Editing a helical minibinder against a Microvirga copper-binding protein

This site on a putative copper-binding protein from Microvirga poses an awkward chemical problem. Three phenylalanines and a leucine share a patch of loops and helix with a histidine, an aspartate and two serines, so a binder has to cover greasy surface without stranding polar groups.

Target sequence: MRTALIIATLAVTFCGNASAATRLSVGTRVQPVDIVLSDFAFTPQNLRLHHGQVYQLRLMNRGSGAHNLAAPEFFAAAQINPGDGAAVSGGRIEVGKGETRTVTLTPVAAGRYGMTCTHFLHASFGMTGSITVD

Starting minibinder: SYLARQLRKLKRKIKKLLKKIKKAIKNSDKYSKSKQKQIKKINSGMKDVKAFRKLLARKLKRPNPNRRRIRRKLNLLQRSHKKLKKQFYKVVA

The two are predicted to dock like this:
Amino acid sequence: MRTALIIATLAVTFCGNASAATRLSVGTRVQPVDIVLSDFAFTPQNLRLHHGQVYQLRLMNRGSGAHNLAAPEFFAAAQINPGDGAAVSGGRIEVGKGETRTVTLTPVAAGRYGMTCTHFLHASFGMTGSITVD
Amino acid sequence: SYLARQLRKLKRKIKKLLKKIKKAIKNSDKYSKSKQKQIKKINSGMKDVKAFRKLLARKLKRPNPNRRRIRRKLNLLQRSHKKLKKQFYKVVA
């Protein structure tokens, strides 16, 4: 009695649930955006984004102390990747000295949004900027 | 130059005040918890004043520095230092 059952090795293709959601956004790649936090500036100071585009914001603190990027209206008007929600607390991203923080998001509302560092005196020293979403 | 002399003078004042704040932090158990929090906030502000002074000093050394902007920011920095100094001595009095 001979019945050969050939069992093909099942390749598990579902490691990319987040990648599948990204690829279902037709023609969209995750665009990296670097923002340097320094004493006492954002670089770039004025950020330009396109609504509907997925961005990975990479906040790099090159200053001598802690900094943040506070943009509560911008973050409220964006779809923040579910794994990154905790990184945006109170409409701001805190970045410790020498740290890098990443947040993946999609801006969904066109507009001009302010961003500041809310650490004491930092905005007075000039740590302010803008995010324009087209 | 005037700006360079004022920045050096401020560097010495910042160093003196930070030294006094460091001593107060070392002896923090003689202060209430509210005063301990105030001393820590003043320390953080003075470290930022120190960093901003260093930035202005570097900008002044660049070719063709923007002296008007540097002077305006120096005035802000001197006021911030004076305010933090006043707050510190009020807390530790």
């Amino acid at each position: 009695m001979r019945t050969a059952l050939i069992i093909a090795t099942l390749a598990v293709t579902f490691c990319g649930n987040a990648s599948a959601a990204t690829r279902l956004s037709v023609g969209t790649r995750v665009q990296p955006v670097d923002i340097v936090l320094s004493d006492f500036a954002f670089t770039p100071q004025n950020l330009r984004l396109h609504h509907g585009q997925v961005y990975q914001l990479r906040l790099m603190n090159r200053g001598s102390g802690a900094h943040n990027l506070a943009a509560p209206e911008f973050f409220a008007a964006a779809q923040i990747n579910p794994g990154d929600g905790a990184a945006v607390s109170g409409g701001r991203i805190e970045v410790g000295k020498g740290e890098t923080r990443t947040v993946t998001l999609t801006p969904v509302a066109a507009g001009r949004y302010g961003m500041t560092c809310t650490h004491f005196l930092h905005a007075s020293f000039g740590m302010t900027g803008s995010i324009t979403v087209d | 130059s005037y700006l360079a002399r004022q920045l050096r003078k401020l560097k010495r004042k910042i160093k003196k005040l930070l030294k006094k704040i460091k001593k107060a932090i070392k002896n923090s158990d003689k202060y209430s918890k509210s005063k301990q929090k105030q001393i820590k906030k003043i320390n953080s502000g003075m470290k930022d004043v120190k960093a901003f002074r260093k930035l202005l000093a570097r900008k002044l050394k660049r070719p063709n520095p923007n002296r008007r902007r540097i002077r305006r920011k120096l005035n802000l920095l001197q006021r911030s230092h004076k305010k933090l100094k006043k707050q510190f001595y009020k807390v530790v009095a």

The structures and binding changes described here were all computed, and none was measured.

The starting binder used two helices. From helix 2, D48, A51 and F52 met target F40, with D48 also reaching target H122 and F52 reaching target F125. From helix 3, K73, L76 and L77 gathered around target F125, while S80 lay against target L121 and L84 against target F120. Each candidate was made from the running best and compared with it. Edits always refer to binder residues.

1. R69→Y changed a helix 3 arginine that had no consistent contact with the target. The candidate came out ahead in the prediction and became the running best. Y69 only grazed target F125. An aromatic ring may suit the edge of that hydrophobic patch better than a flexible cation, but so light a contact is a thin explanation.

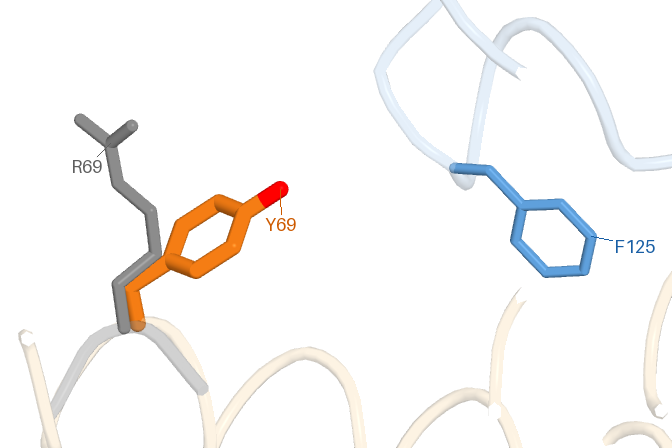
R69→Y beside target F125, with the old side chain in gray, the new one in orange and target residues in blue. Only one of the repeated predictions is pictured each time, with dashes for its possible hydrogen bonds; the text goes by what most predictions agree on, which may be fewer bonds.

2. L76→E replaced a helix 3 leucine that rested on target S124 and F125. The predicted loss was large. E76 kept only a faint contact with the serine and none with the phenylalanine, so the edit probably both removed useful hydrophobic cover and put a charge where it was poorly accommodated.

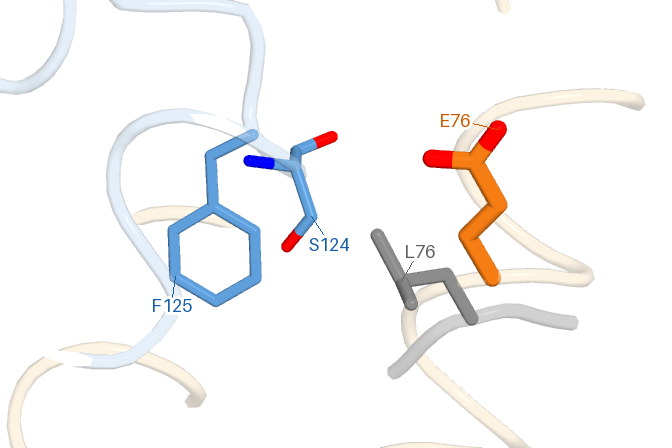
L76→E with target S124 and F125.

3. D48→Y altered the helix 2 aspartate that lay against target F40 and H122 and hydrogen bonded to the histidine. This candidate fell far behind in the prediction. It could not be placed reliably on the target, so any structural account is a guess, though the ring may have been unable to reproduce the short aspartate's fit.

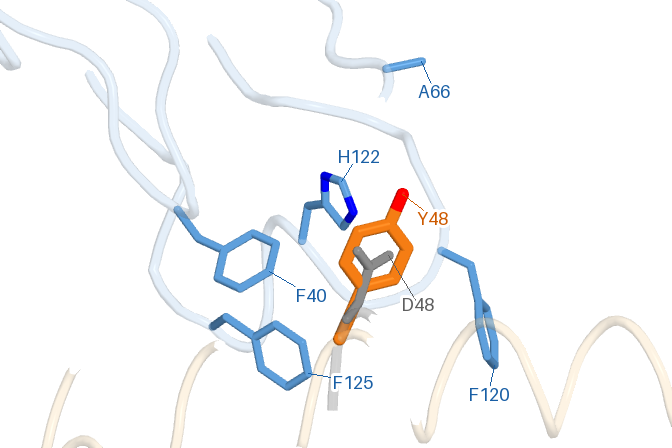
D48→Y among target F40, A66, F120, H122 and F125.

4. D48→T/F52→D changed that same aspartate along with the phenylalanine one turn away, which contacted target F40 and F125. The pair was predicted to weaken binding. The binder settled in a different orientation, where neither new residue held a lasting contact. A carboxylate facing two aromatic rings is a plausible cause, but this candidate alone could not separate the edits.

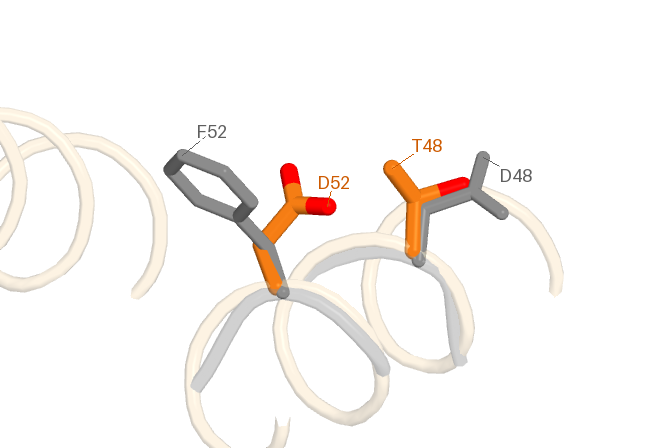
D48→T/F52→D, with the old binder laid onto the new pose and no target residue near enough to draw.

5. D48→W again replaced the hydrogen-bonding partner of target H122. The result was a predicted loss. W48 actually kept a hydrogen bond to H122 and spread across target F40, G65, H67 and H122, while binder K41 reached target F120 and binder K73 bonded to the backbone of target F125. However, binder A51, L76 and S80 lost their contacts with target F40, S124 and L121, respectively. The indole apparently found room at the expense of the surrounding fit.

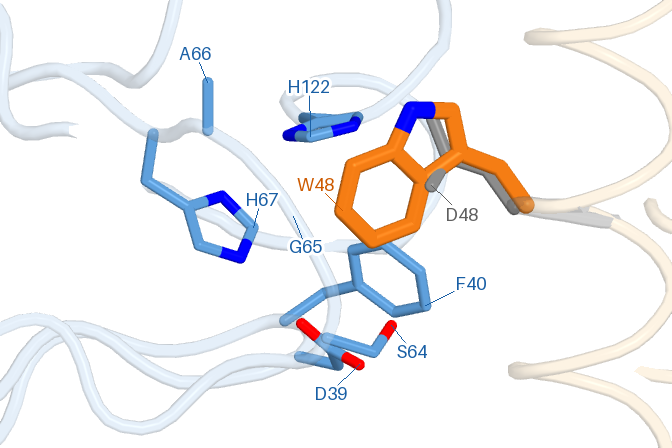
D48→W with nearby target residues, including F40, G65, H67 and H122.

6. S80→P edited the helix 3 serine lying against target L121. Predicted binding dropped sharply. P80 still touched L121, but binder L76 came away from target S124 and F125. Proline lacks the amide hydrogen that would bond to the preceding helical turn, so it likely distorted the stretch holding L76.

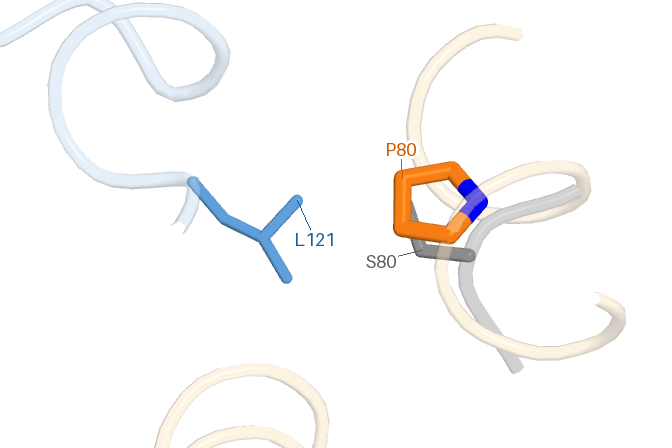
S80→P next to target L121.

7. Y69→L exchanged the tyrosine that brushed target F125. The candidate came out far behind in the prediction, with no dependable binding arrangement. Hydrophobicity alone was evidently insufficient here. The tyrosine's ring or hydroxyl may matter, although its marginal contact does not explain an effect this large.

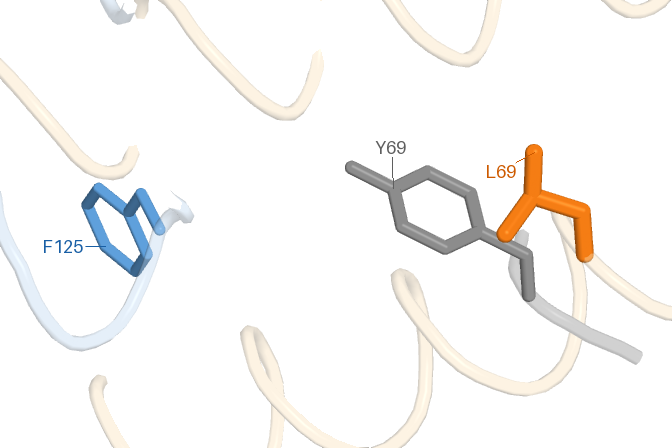
Y69→L near target F125.

8. D48→V/F52→Y changed both helix 2 residues that bridged from target F40, one to H122 and the other to F125. Together they were predicted to weaken binding greatly. V48 touched all three target residues and Y52 kept both aromatic contacts, but the hydrogen bond to H122 disappeared and binder S80 left target L121. The missing bond or the added hydroxyl could each have contributed.

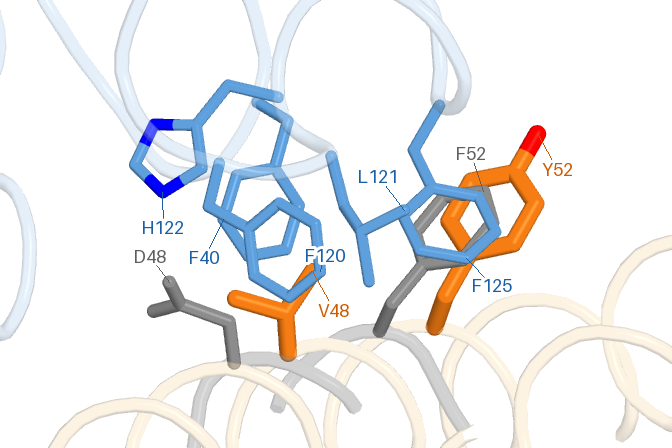
D48→V/F52→Y facing target F40, F120, L121, H122 and F125.

9. F52→W enlarged the ring that sat against target F40 and F125. A large predicted loss followed, and the model gave no trustworthy placement for the binder. The space beside those two phenylalanines may be too tight for an indole.

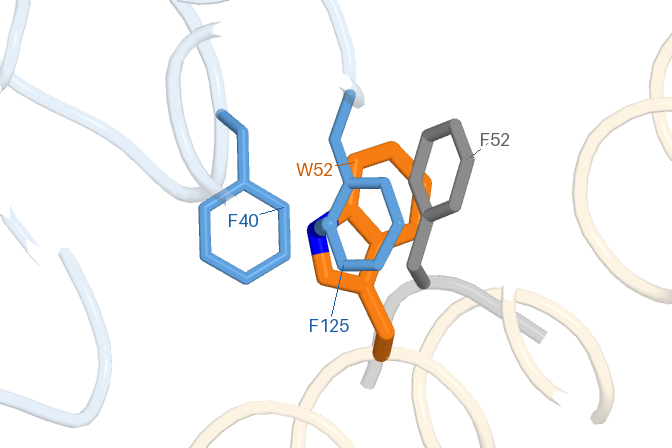
F52→W with target F40 and F125.

10. L55→P replaced a helix 2 leucine that only skimmed target D39 and F40. The prediction put this candidate far behind. P55 made no stable contact, and since there was little contact to lose, disruption of the helix is the likelier reason.

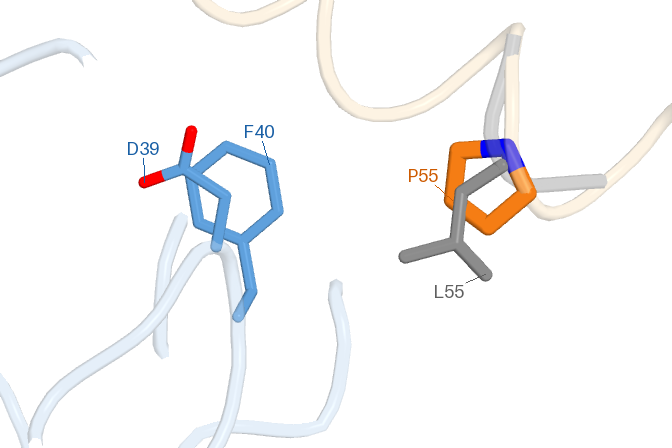
L55→P beside target D39 and F40.

11. L55→R put a long cation in place of the same leucine at the fringe of target D39 and F40. It was predicted to weaken binding. R55 did form a hydrogen bond to the backbone of D39, but an exposed bond competes with water and may not have repaid the loss of leucine's nonpolar surface.

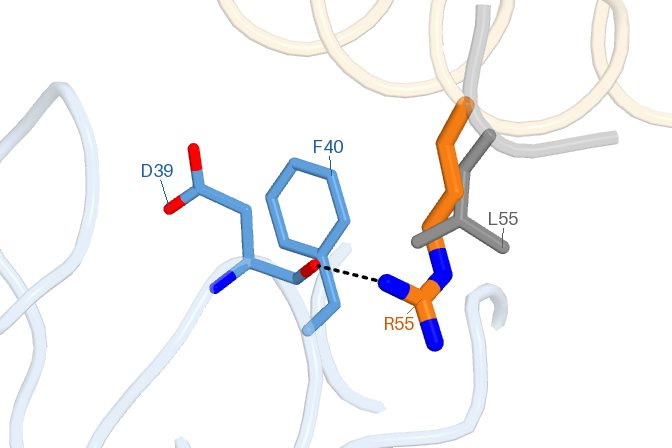
L55→R beside target D39 and F40.

12. L76→S shortened the leucine that covered target S124 and F125. This came out behind in the prediction. S76 barely reached the target serine, binder S80 lost target L121, and binder K41 picked up target F120. A small polar group presumably could not replace the leucine's cover on F125.

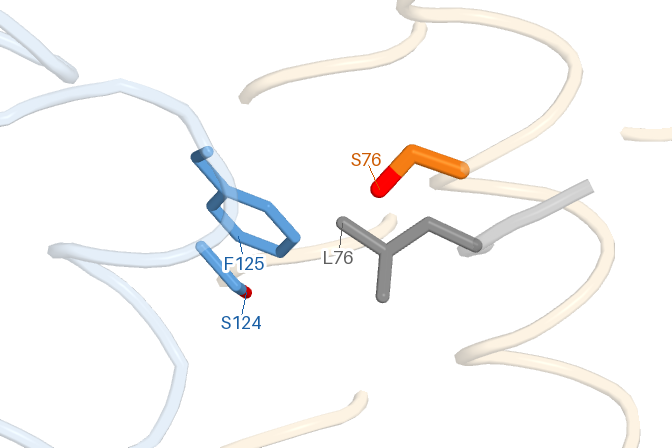
L76→S with target S124 and F125.

13. L76→N swapped that leucine, on target S124 and F125, for an amide of similar size. The outcome was a predicted loss, and the contacts shifted just as they had with serine. All three polar replacements had given up F125, suggesting that nonpolar character mattered, with glutamate's charge perhaps adding a further penalty.

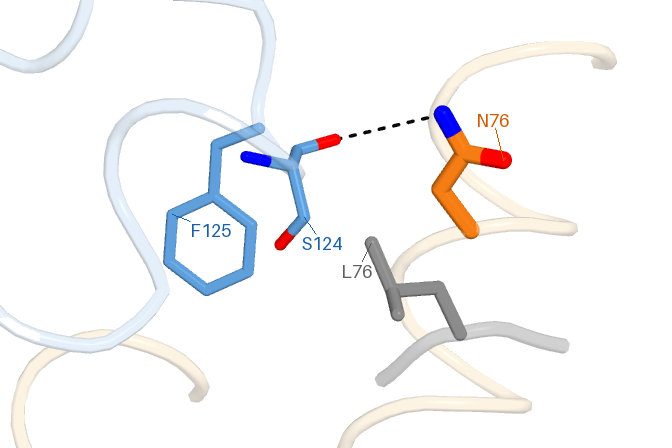
L76→N with target S124 and F125.

14. L55→F introduced a ring where leucine lightly touched target D39 and F40. Binding was predicted to weaken substantially. F55 grazed only D39, without stacking on F40, and binder S80 lost target L121. With proline, arginine and phenylalanine all behind, this position seemed to prefer a moderately sized, helix-friendly aliphatic residue.

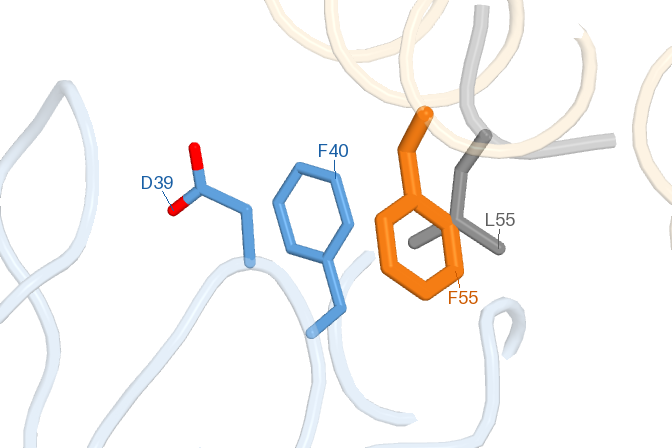
L55→F beside target D39 and F40.

15. D48→N/A51→F changed the aspartate on target F40 and H122 and the alanine on target F40. The candidate finished behind in the prediction. N48 bonded to the backbone of target F120 instead of to H122, and F51 stayed on F40. Binder F52 and L76 moved onto target L121, which binder S80 left, while binder K73 took over from L76 against target F125. Either edit could have driven this rearrangement.

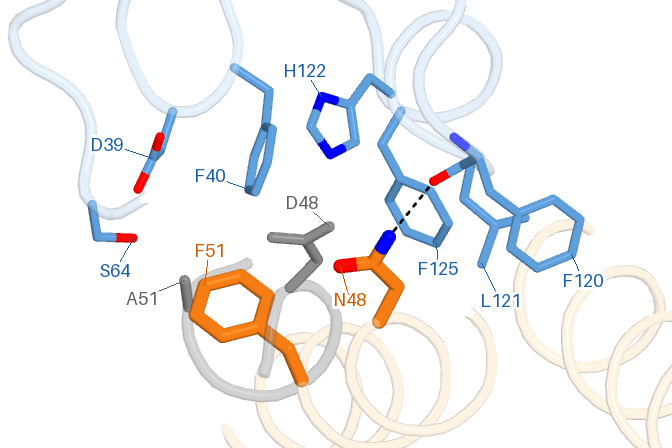
D48→N/A51→F with surrounding target residues, including F40, F120, L121, H122 and F125.

16. D48→T/F52→A replaced the aspartate bonded to target H122 and the phenylalanine touching target F40 and F125. The pair was predicted to strengthen binding, and both edits joined Y69 in the running best. T48 kept a hydrogen bond to H122 while nestling against target F40, L121 and H122, and A52 still touched both phenylalanines. Binder L56 and K73 now lay against target F125, while binder L76 moved from target S124 and F125 to L121, which binder S80 left. Less bulk may have let the helices seat differently. Neither edit was tested alone, but candidate 4 differed only at position 52, showing that alanine was preferred to aspartate there alongside T48.

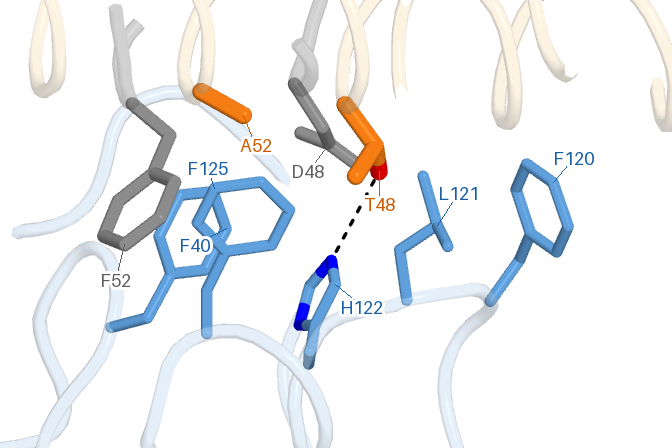
D48→T/F52→A facing target F40, F120, L121, H122 and F125.

17. T48→I/V49→E changed the threonine that contacted target F40, L121 and H122, plus a valine just brushing target L121. The predicted loss was severe, and no credible binding geometry emerged. Isoleucine cannot hydrogen bond to H122, and glutamate brought charge near a leucine, so either or both may have been responsible.

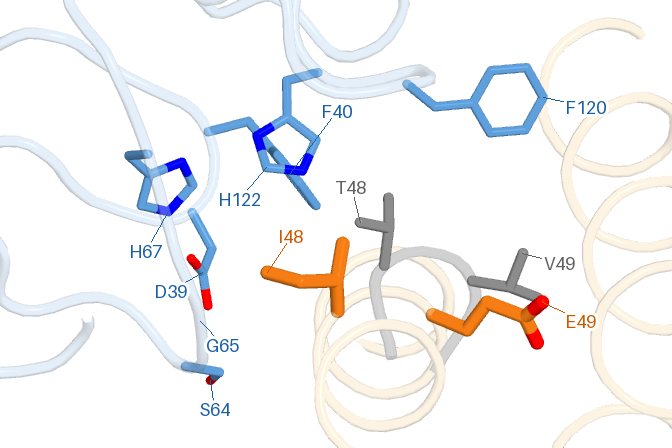
T48→I/V49→E with nearby target residues, including F40, F120 and H122.

18. L56→R replaced the helix 2 leucine now resting on target F125. The candidate landed far behind in the prediction. R56 found no steady partner, binder K73 lost target F125, and binder L76 lost target L121. New contacts from binder K41 to target F120 and from binder T48 to target F125 and the F120 backbone did not compensate. L56 had probably become an important part of the cover over F125.

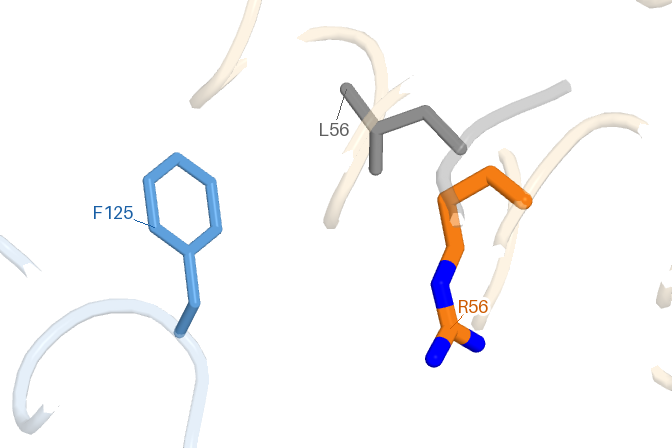
L56→R near target F125.

19. G45→N added a side chain at a helix 2 glycine that barely met target F120. This gave a predicted gain and was carried forward. N45 packed against F120, as did binder L84, although binder T48 lost target L121. The side chain probably filled space that glycine left empty, and replacing a flexible glycine may also have steadied the helix.

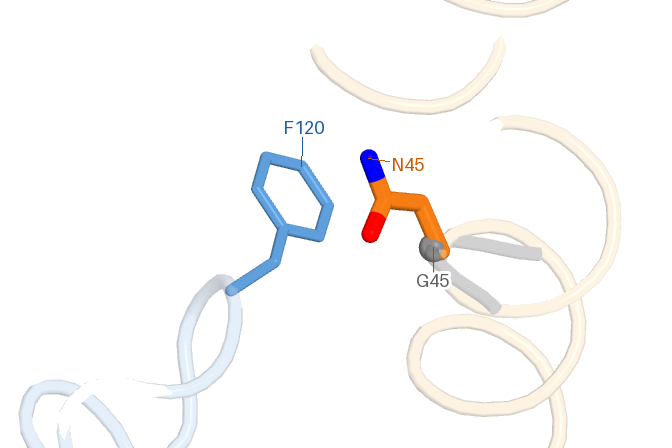
G45→N beside target F120.

The best design overall was candidate 19, carrying G45→N/D48→T/F52→A/R69→Y. It came out far ahead of the start in the prediction, with a confidently modelled interface.

Final minibinder: SYLARQLRKLKRKIKKLLKKIKKAIKNSDKYSKSKQKQIKKINSNMKTVKAARKLLARKLKRPNPNRRYIRRKLNLLQRSHKKLKKQFYKVVA

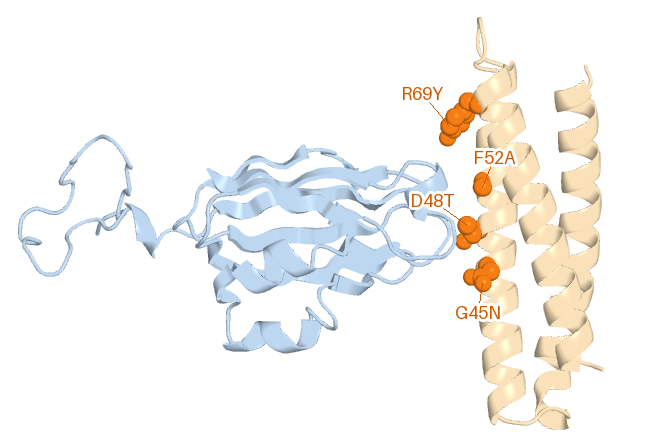
The final complex, with the target in pale blue, the binder in pale orange and side chains that differ from the start as orange spheres.

For this target, the predictions favor close, mostly nonpolar cover of its three phenylalanines, with a hydrogen bond to its H122. In the final model, binder T48 supplied that bond and touched target F40 and F120. Binder A51, A52 and L55 covered target F40; binder A52, L56, L77 and K73 surrounded target F125, with K73 also bonding to the backbone of target S124; binder N45, S80 and L84 met target F120; and binder L76 lay on target L121.

On the binder, the predictions favor a compact hydrogen-bonding residue at 48 paired with a small nonpolar one at 52, leucines at 55, 56 and 76, and asparagine over glycine at 45. They also favor tyrosine at 69, for reasons the contacts leave unclear. They argue against large rings at 48 and 55, tryptophan at 52, charge at 52, 56 or 76, neutral polar residues at 76, and proline within either contacting helix. An extra contact or hydrogen bond was often not enough for a predicted gain, especially when neighboring contacts were lost.